# A Nanobody on the Helical Face of a Streptomyces Tautomerase

An arginine, set on a helix just beyond two acidic residues, marks the binding site on this Streptomyces tautomerase. The binder is a nanobody. Every structure and binding effect described here is computed rather than measured.

Target sequence: MPVYGVTTTRGIVSDEQKADLAAEITRIHSSVTGAPSSFVHVVFTELPEANVFTDSAPSRPLLIHGTTRAGRPDAEKVRLAKSISTASSEITGVPESRVLVIITDTPARFAVEGGRVLPEPGDEDDWLDEQSN

Starting nanobody: QVQLQESGGGLVQAGGSLRLSCAASGSVYSINLAGWYRQAPGKQRELVAHSFPTGSTNYADSVKGRFTISRDNAKNTVYLQMNSLKPEDTAVYYCNAFIAIRRSYYKDYWGQGTQVTVSS

Structure prediction before any mutation:
Amino acid sequence: MPVYGVTTTRGIVSDEQKADLAAEITRIHSSVTGAPSSFVHVVFTELPEANVFTDSAPSRPLLIHGTTRAGRPDAEKVRLAKSISTASSEITGVPESRVLVIITDTPARFAVEGGRVLPEPGDEDDWLDEQSN
Amino acid sequence: QVQLQESGGGLVQAGGSLRLSCAASGSVYSINLAGWYRQAPGKQRELVAHSFPTGSTNYADSVKGRFTISRDNAKNTVYLQMNSLKPEDTAVYYCNAFIAIRRSYYKDYWGQGTQVTVSS
């Protein structure tokens, strides 16, 4: 963790743009939070155009929901969301007015990856050293 | 540790060209995402170009067709070729790179910036 779910309608983001956006989201998360890049997952979901509505009308938004480990300052989460919003628009060409970024928290003790409970924010280096030789 | 050092900035007449270089030194295992950003006085820093690990590139609309980002992974160096320069391109240019300092351990680095001034 974190996990970033990116939801879009079919046809507005190419496979190359998905890979590029995943790389940039990973960079932004690591830069803002100090977390190792290996913790970052980015997952894309594409929906039929008929399945997406804004203001009761069909729409083509870019919806991004990041679940991060709890314990970070609110200002840091705001910077994270704003940076991801701008970068998503730049990479995909979707106007930023159609981008929504939501950040939510989960306690690190409730996240397990590779069979190990995840460290608190800031404790990642020690946790990684125990895992490597 | 890793450091990024930009070079190649300077004064140039409109219509001219410059090539910026950004050399990464220190414990560099590999370079992932790299980019160039710029900041004019009184403005927010803006993206100029990305070089993605996929080999793809992305450019701000204002520089598309005039600027080319490239990299030489053997030299741990990222380049920005700037052609047909305009006074509006005047800014401090910053290199950014997402760099592995050991296998599967990436950190984000920024250069100190290099001034580009385009006179009319």

Numbering runs sequentially along each chain, without an antibody scheme. The arginine is target R27, and nanobody L33, Y37, F98 and D108 all meet it. The nanobody's CDR2 loop faces the acidic pair, target D20 and E24. Each mutant carries swaps in the nanobody and is compared with the template, the best design so far.

## CDR2 and the contacts at R27

The first mutant is F52→Y, in CDR2, where the phenylalanine packs against target D20 and I91. Binding drops sharply, according to the model, and no reliable pose emerges. The only addition is a hydroxyl, so the site may lack room or a partner for a polar ring tip.

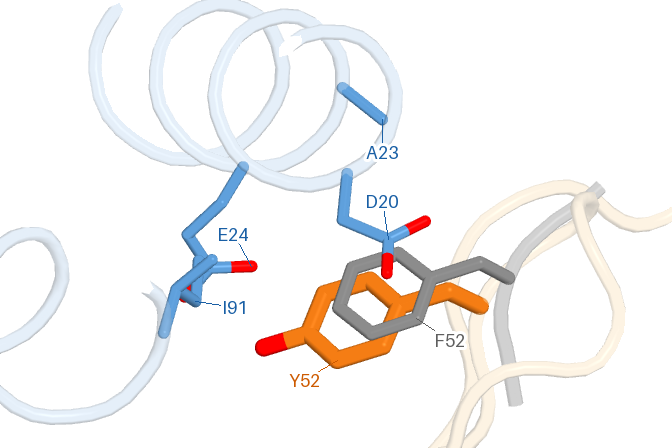
F52→Y beside target D20, A23, E24 and I91, with the old side chain gray, the new one orange and target residues blue. The close-ups each come from a single predicted structure, whose polar contacts are dashed; the text counts only contacts that most of the models share.

In S56→K + Y106→N, the CDR2 serine rests on target E16 and hydrogen-bonds to D20, while the CDR3 tyrosine lies against target S37. The pair is expected to weaken binding, and the pose becomes uncertain. Lysine might seem suited to acidic neighbours, but it may not replace a short hydrogen bond. Either swap could be responsible.

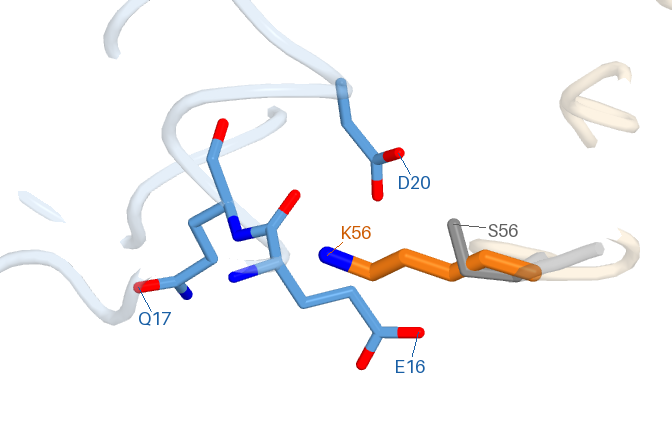
S56→K near target E16, Q17 and D20, with the mutant laid onto the template's pose.

D108→N alters a CDR3 aspartate that forms a salt bridge with target R27 and a hydrogen bond to S31. In this mutant, predicted recognition is far poorer, with no dependable placement. Asparagine keeps the size but loses the charge, which suggests that the salt bridge matters.

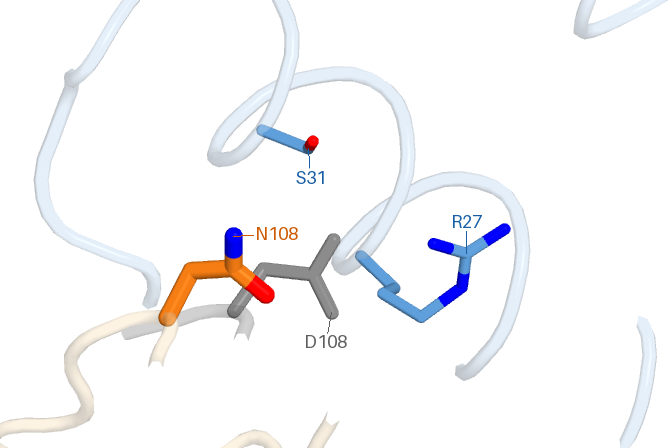
D108→N beside target R27 and S31.

N58→I changes a CDR2 residue that only grazes target E90 and I91. Here predicted binding improves. The isoleucine packs on both, and nanobody L33 gains contact with target A23, although Y37 loses its hydrogen bond to R27. Removing a polar amide from beside the nonpolar I91 may be what helps. This mutant becomes the template.

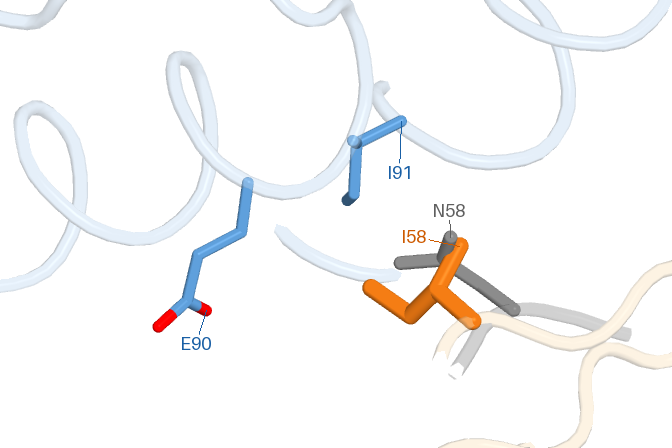
N58→I beside target E90 and I91.

D108→Y puts a ring in place of the aspartate paired with target R27 and S31. Relative to the template, it greatly lowers modelled affinity and leaves no trustworthy pose. Tyrosine can hydrogen-bond and stack on arginine, but apparently neither replaces a compact negative charge.

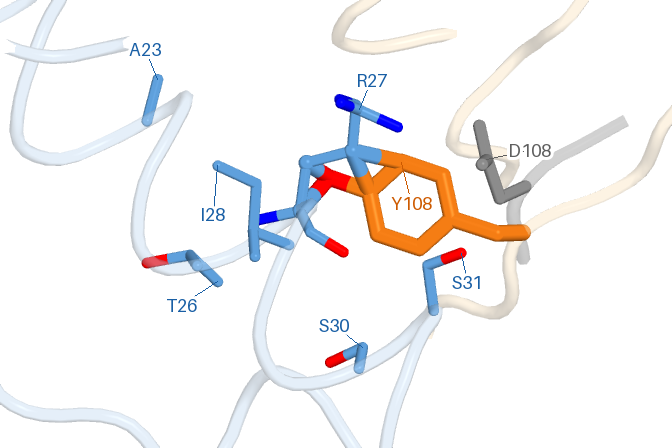
D108→Y among target A23, T26, R27, I28, S30 and S31.

S56→P + Y106→V replaces the serine bonded to target D20 and the tyrosine against target S37. Binding falls steeply in the model, which finds no settled pose. Proline has no hydroxyl and valine is much smaller than tyrosine, but this mutant cannot separate their effects.

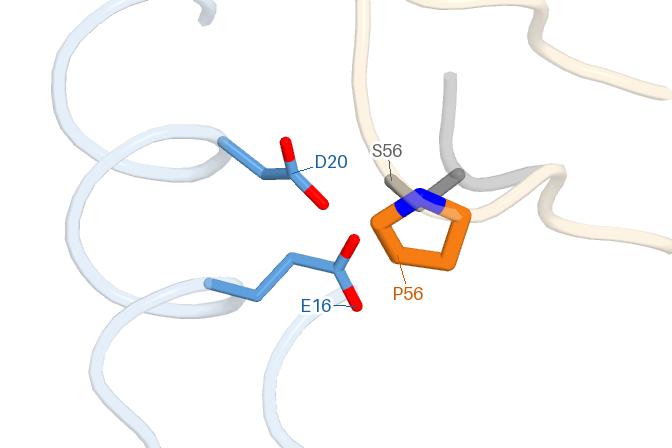
S56→P near target E16 and D20, with the mutant laid onto the template's pose.

F98→Q + D108→L changes the CDR3 ring lying on target T26 and R27 together with the salt-bridging aspartate. The combination is expected to weaken binding greatly, and its placement is unreliable. Losing the charge could suffice, so this says little about F98 itself.

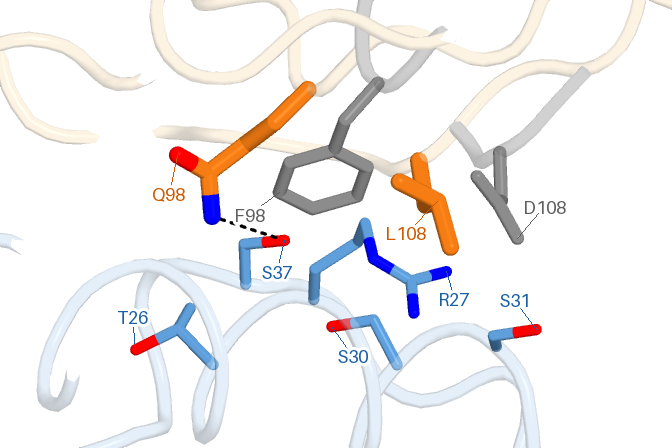
F98→Q + D108→L near target T26, R27, S30, S31 and S37.

H50→K + F52→R replaces a CDR2 histidine that just brushes target E24 and the ring on D20 and I91. Predicted recognition is much poorer, without a credible pose. Positive charge near an acidic patch is evidently no guarantee, perhaps because long, flexible side chains pack poorly here.

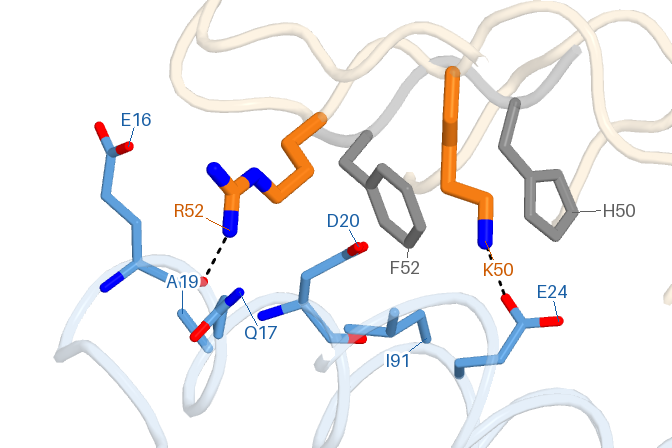
H50→K + F52→R near target E16, Q17, A19, D20, E24 and I91.

## CDR3, from target R27 to S37

Y105→D changes a tyrosine that, in the current template, makes only glancing contact with target D125. Computed binding improves. The aspartate packs on the target's loop residue P36 and hydrogen-bonds to S37, including its backbone. Nanobody Y37 regains its bond to R27, while I58 loses its packing on E90 and Y106 its packing on target S37. A short carboxylate probably suits the backbone NH groups exposed where a helix begins. The swap is carried forward.

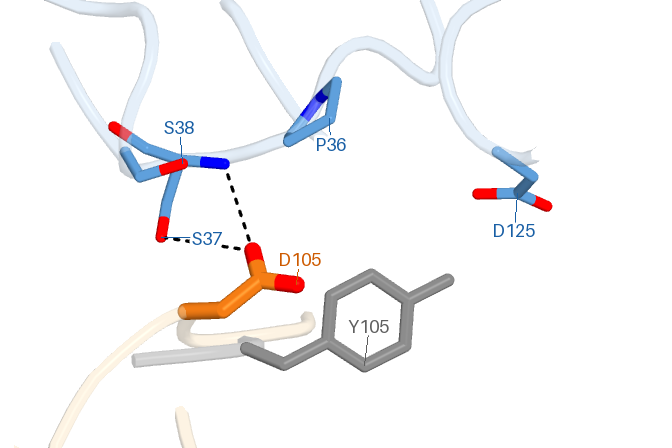
Y105→D with target P36, S37, S38 and D125.

D108→G removes the side chain that engages target R27 and S31. Against the new template, it lowers predicted affinity sharply and gives no secure pose. Glycine cannot crowd the site, so the missing charge is again the likely common cause.

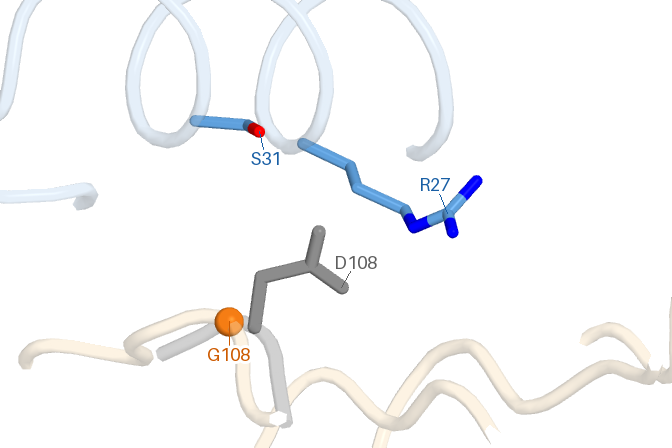
D108→G beside target R27 and S31.

F98→S shrinks the residue resting on target T26 and R27, this time with D108 intact. Binding drops heavily, by the model's estimate, and the pose is unresolved. The ring probably supplies a broad nonpolar surface for the arginine's stem that serine cannot.

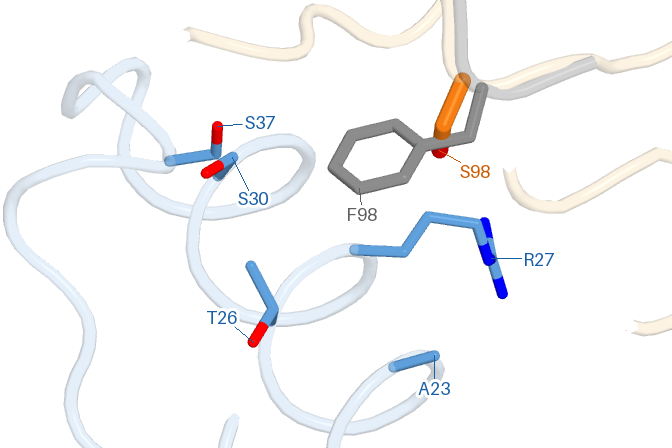
F98→S among target A23, T26, R27, S30 and S37.

Y106→W alters a residue that now meets target S37 through a backbone hydrogen bond. The swap is expected to weaken binding severely, with no convincing placement. The contacts do not explain this, since tryptophan could make the same bond. Its bulk may disturb the loop.

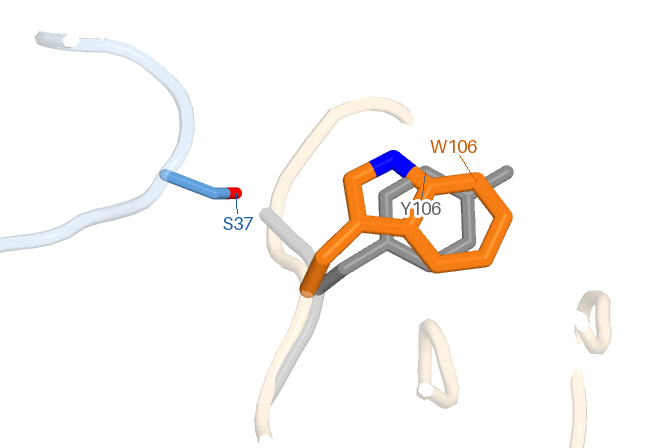
Y106→W beside target S37.

## CDR1 and CDR2

F52→R, now alone, replaces the ring against target D20 and I91. Predicted recognition is far poorer and the pose is doubtful, even with H50 retained. Together with the tyrosine result, this suggests that the position needs a wholly nonpolar side chain despite its acidic neighbours.

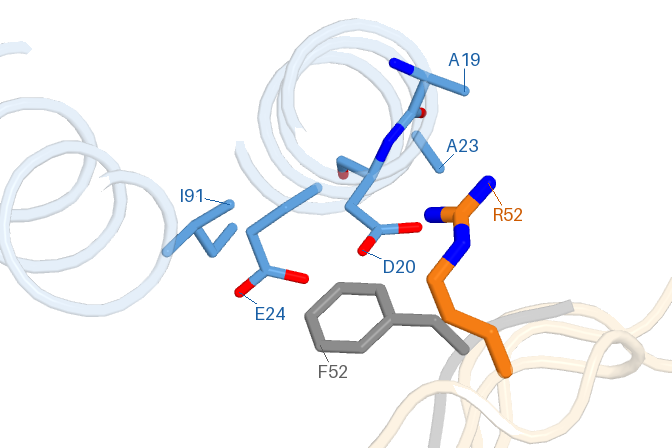
F52→R near target A19, D20, A23, E24 and I91, with the mutant laid onto the template's pose.

N32→S + L33→V trims two CDR1 residues: the asparagine skims target A23, and the leucine packs on A23, E24 and R27. Modelled binding improves. Both replacements keep those contacts, and nanobody I58 packs on E90 again. Smaller side chains may let the helix settle more comfortably, though neither swap can take the credit alone. Both enter the template.

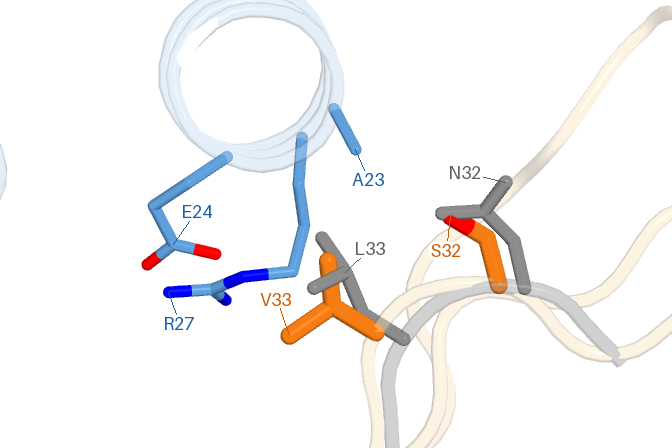
N32→S + L33→V beside target A23, E24 and R27.

I58→P replaces the isoleucine packed on target E90 and I91. Compared with the template, it raises predicted affinity, although proline only just reaches E90. Nanobody H50 now packs on E24 and hydrogen-bonds to it, and F52 gains A23. Meanwhile V33 leaves A23, and S56 loses a hydrogen bond to E16. Proline, also nonpolar, may help by shaping CDR2 more than by direct contact. It is kept.

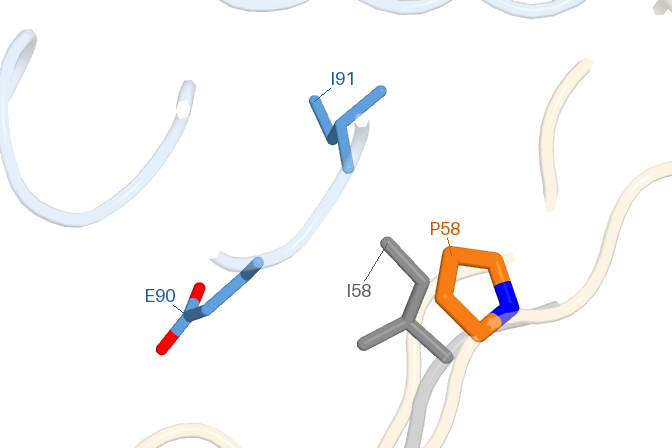
I58→P beside target E90 and I91.

S56→P, on its own, removes the serine that rests on target E16 and bonds to D20. Binding drops steeply in the model. The nanobody adopts a different pose, in which the proline has no consistent target contact. Loss of the hydroxyl, which lysine also lacks, is a plausible cause, and proline may distort the loop as well.

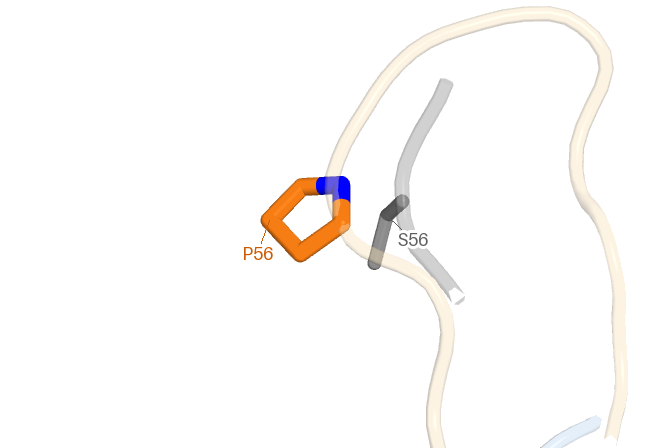
S56→P, with the template laid onto the mutant's pose and no target residue near enough to be drawn.

V33→F enlarges the CDR1 residue that packs on target R27. It is expected to weaken binding greatly, and no firm pose is found. Leucine and valine are both accommodated, so the ring is probably too bulky.

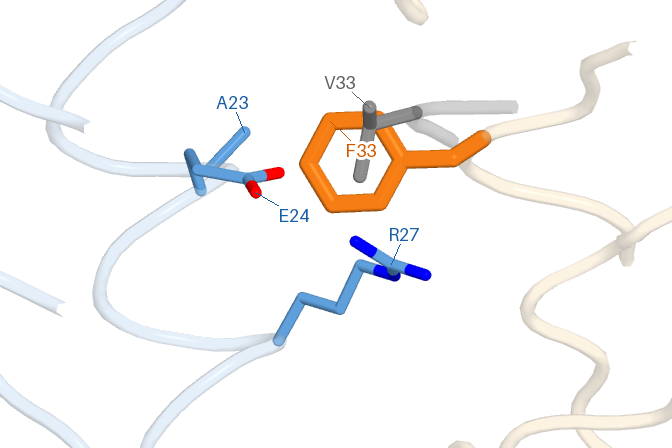
V33→F beside target A23, E24 and R27.

## What the target wants

The best design overall carries N32→S + L33→V + N58→P + Y105→D. It is predicted to bind far better than the starting nanobody, and its interface is modelled with confidence.

Final nanobody: QVQLQESGGGLVQAGGSLRLSCAASGSVYSISVAGWYRQAPGKQRELVAHSFPTGSTPYADSVKGRFTISRDNAKNTVYLQMNSLKPEDTAVYYCNAFIAIRRSDYKDYWGQGTQVTVSS

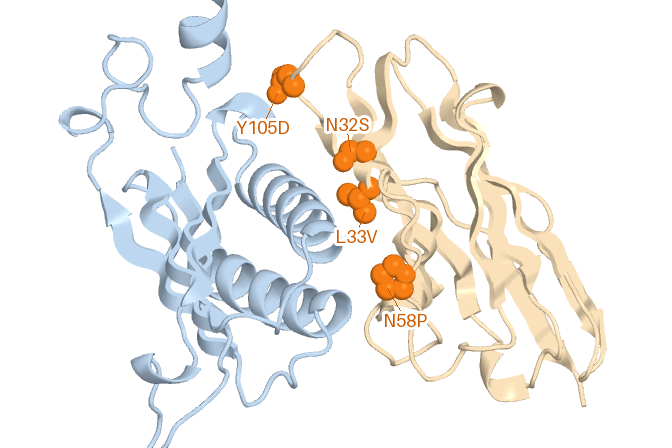
The whole final complex, with the target pale blue, the nanobody pale orange and side chains that differ from the start as orange spheres.

The predictions favor a binder that surrounds target R27. That means aspartate at 108 for the salt bridge, phenylalanine at 98 and a modest aliphatic residue at 33. Nanobody Y37 and N96 add hydrogen bonds to the arginine, though neither is varied here.

Along target E16, D20 and E24, the predictions favor hydrogen bonding from nanobody H50, T54 and S56, arranged around a nonpolar F52 that also reaches target I91. At the edges they favor proline at 58, with isoleucine second, and aspartate at 105 against target P36 and S37, with tyrosine retained at 106.

By the same predictions, the changes to avoid are neutralizing D108, shrinking F98, adding polarity at 52, placing proline at 56 and putting larger rings at 33 or 106. No mutant that adds lysine or arginine opposite the acidic patch is predicted to help.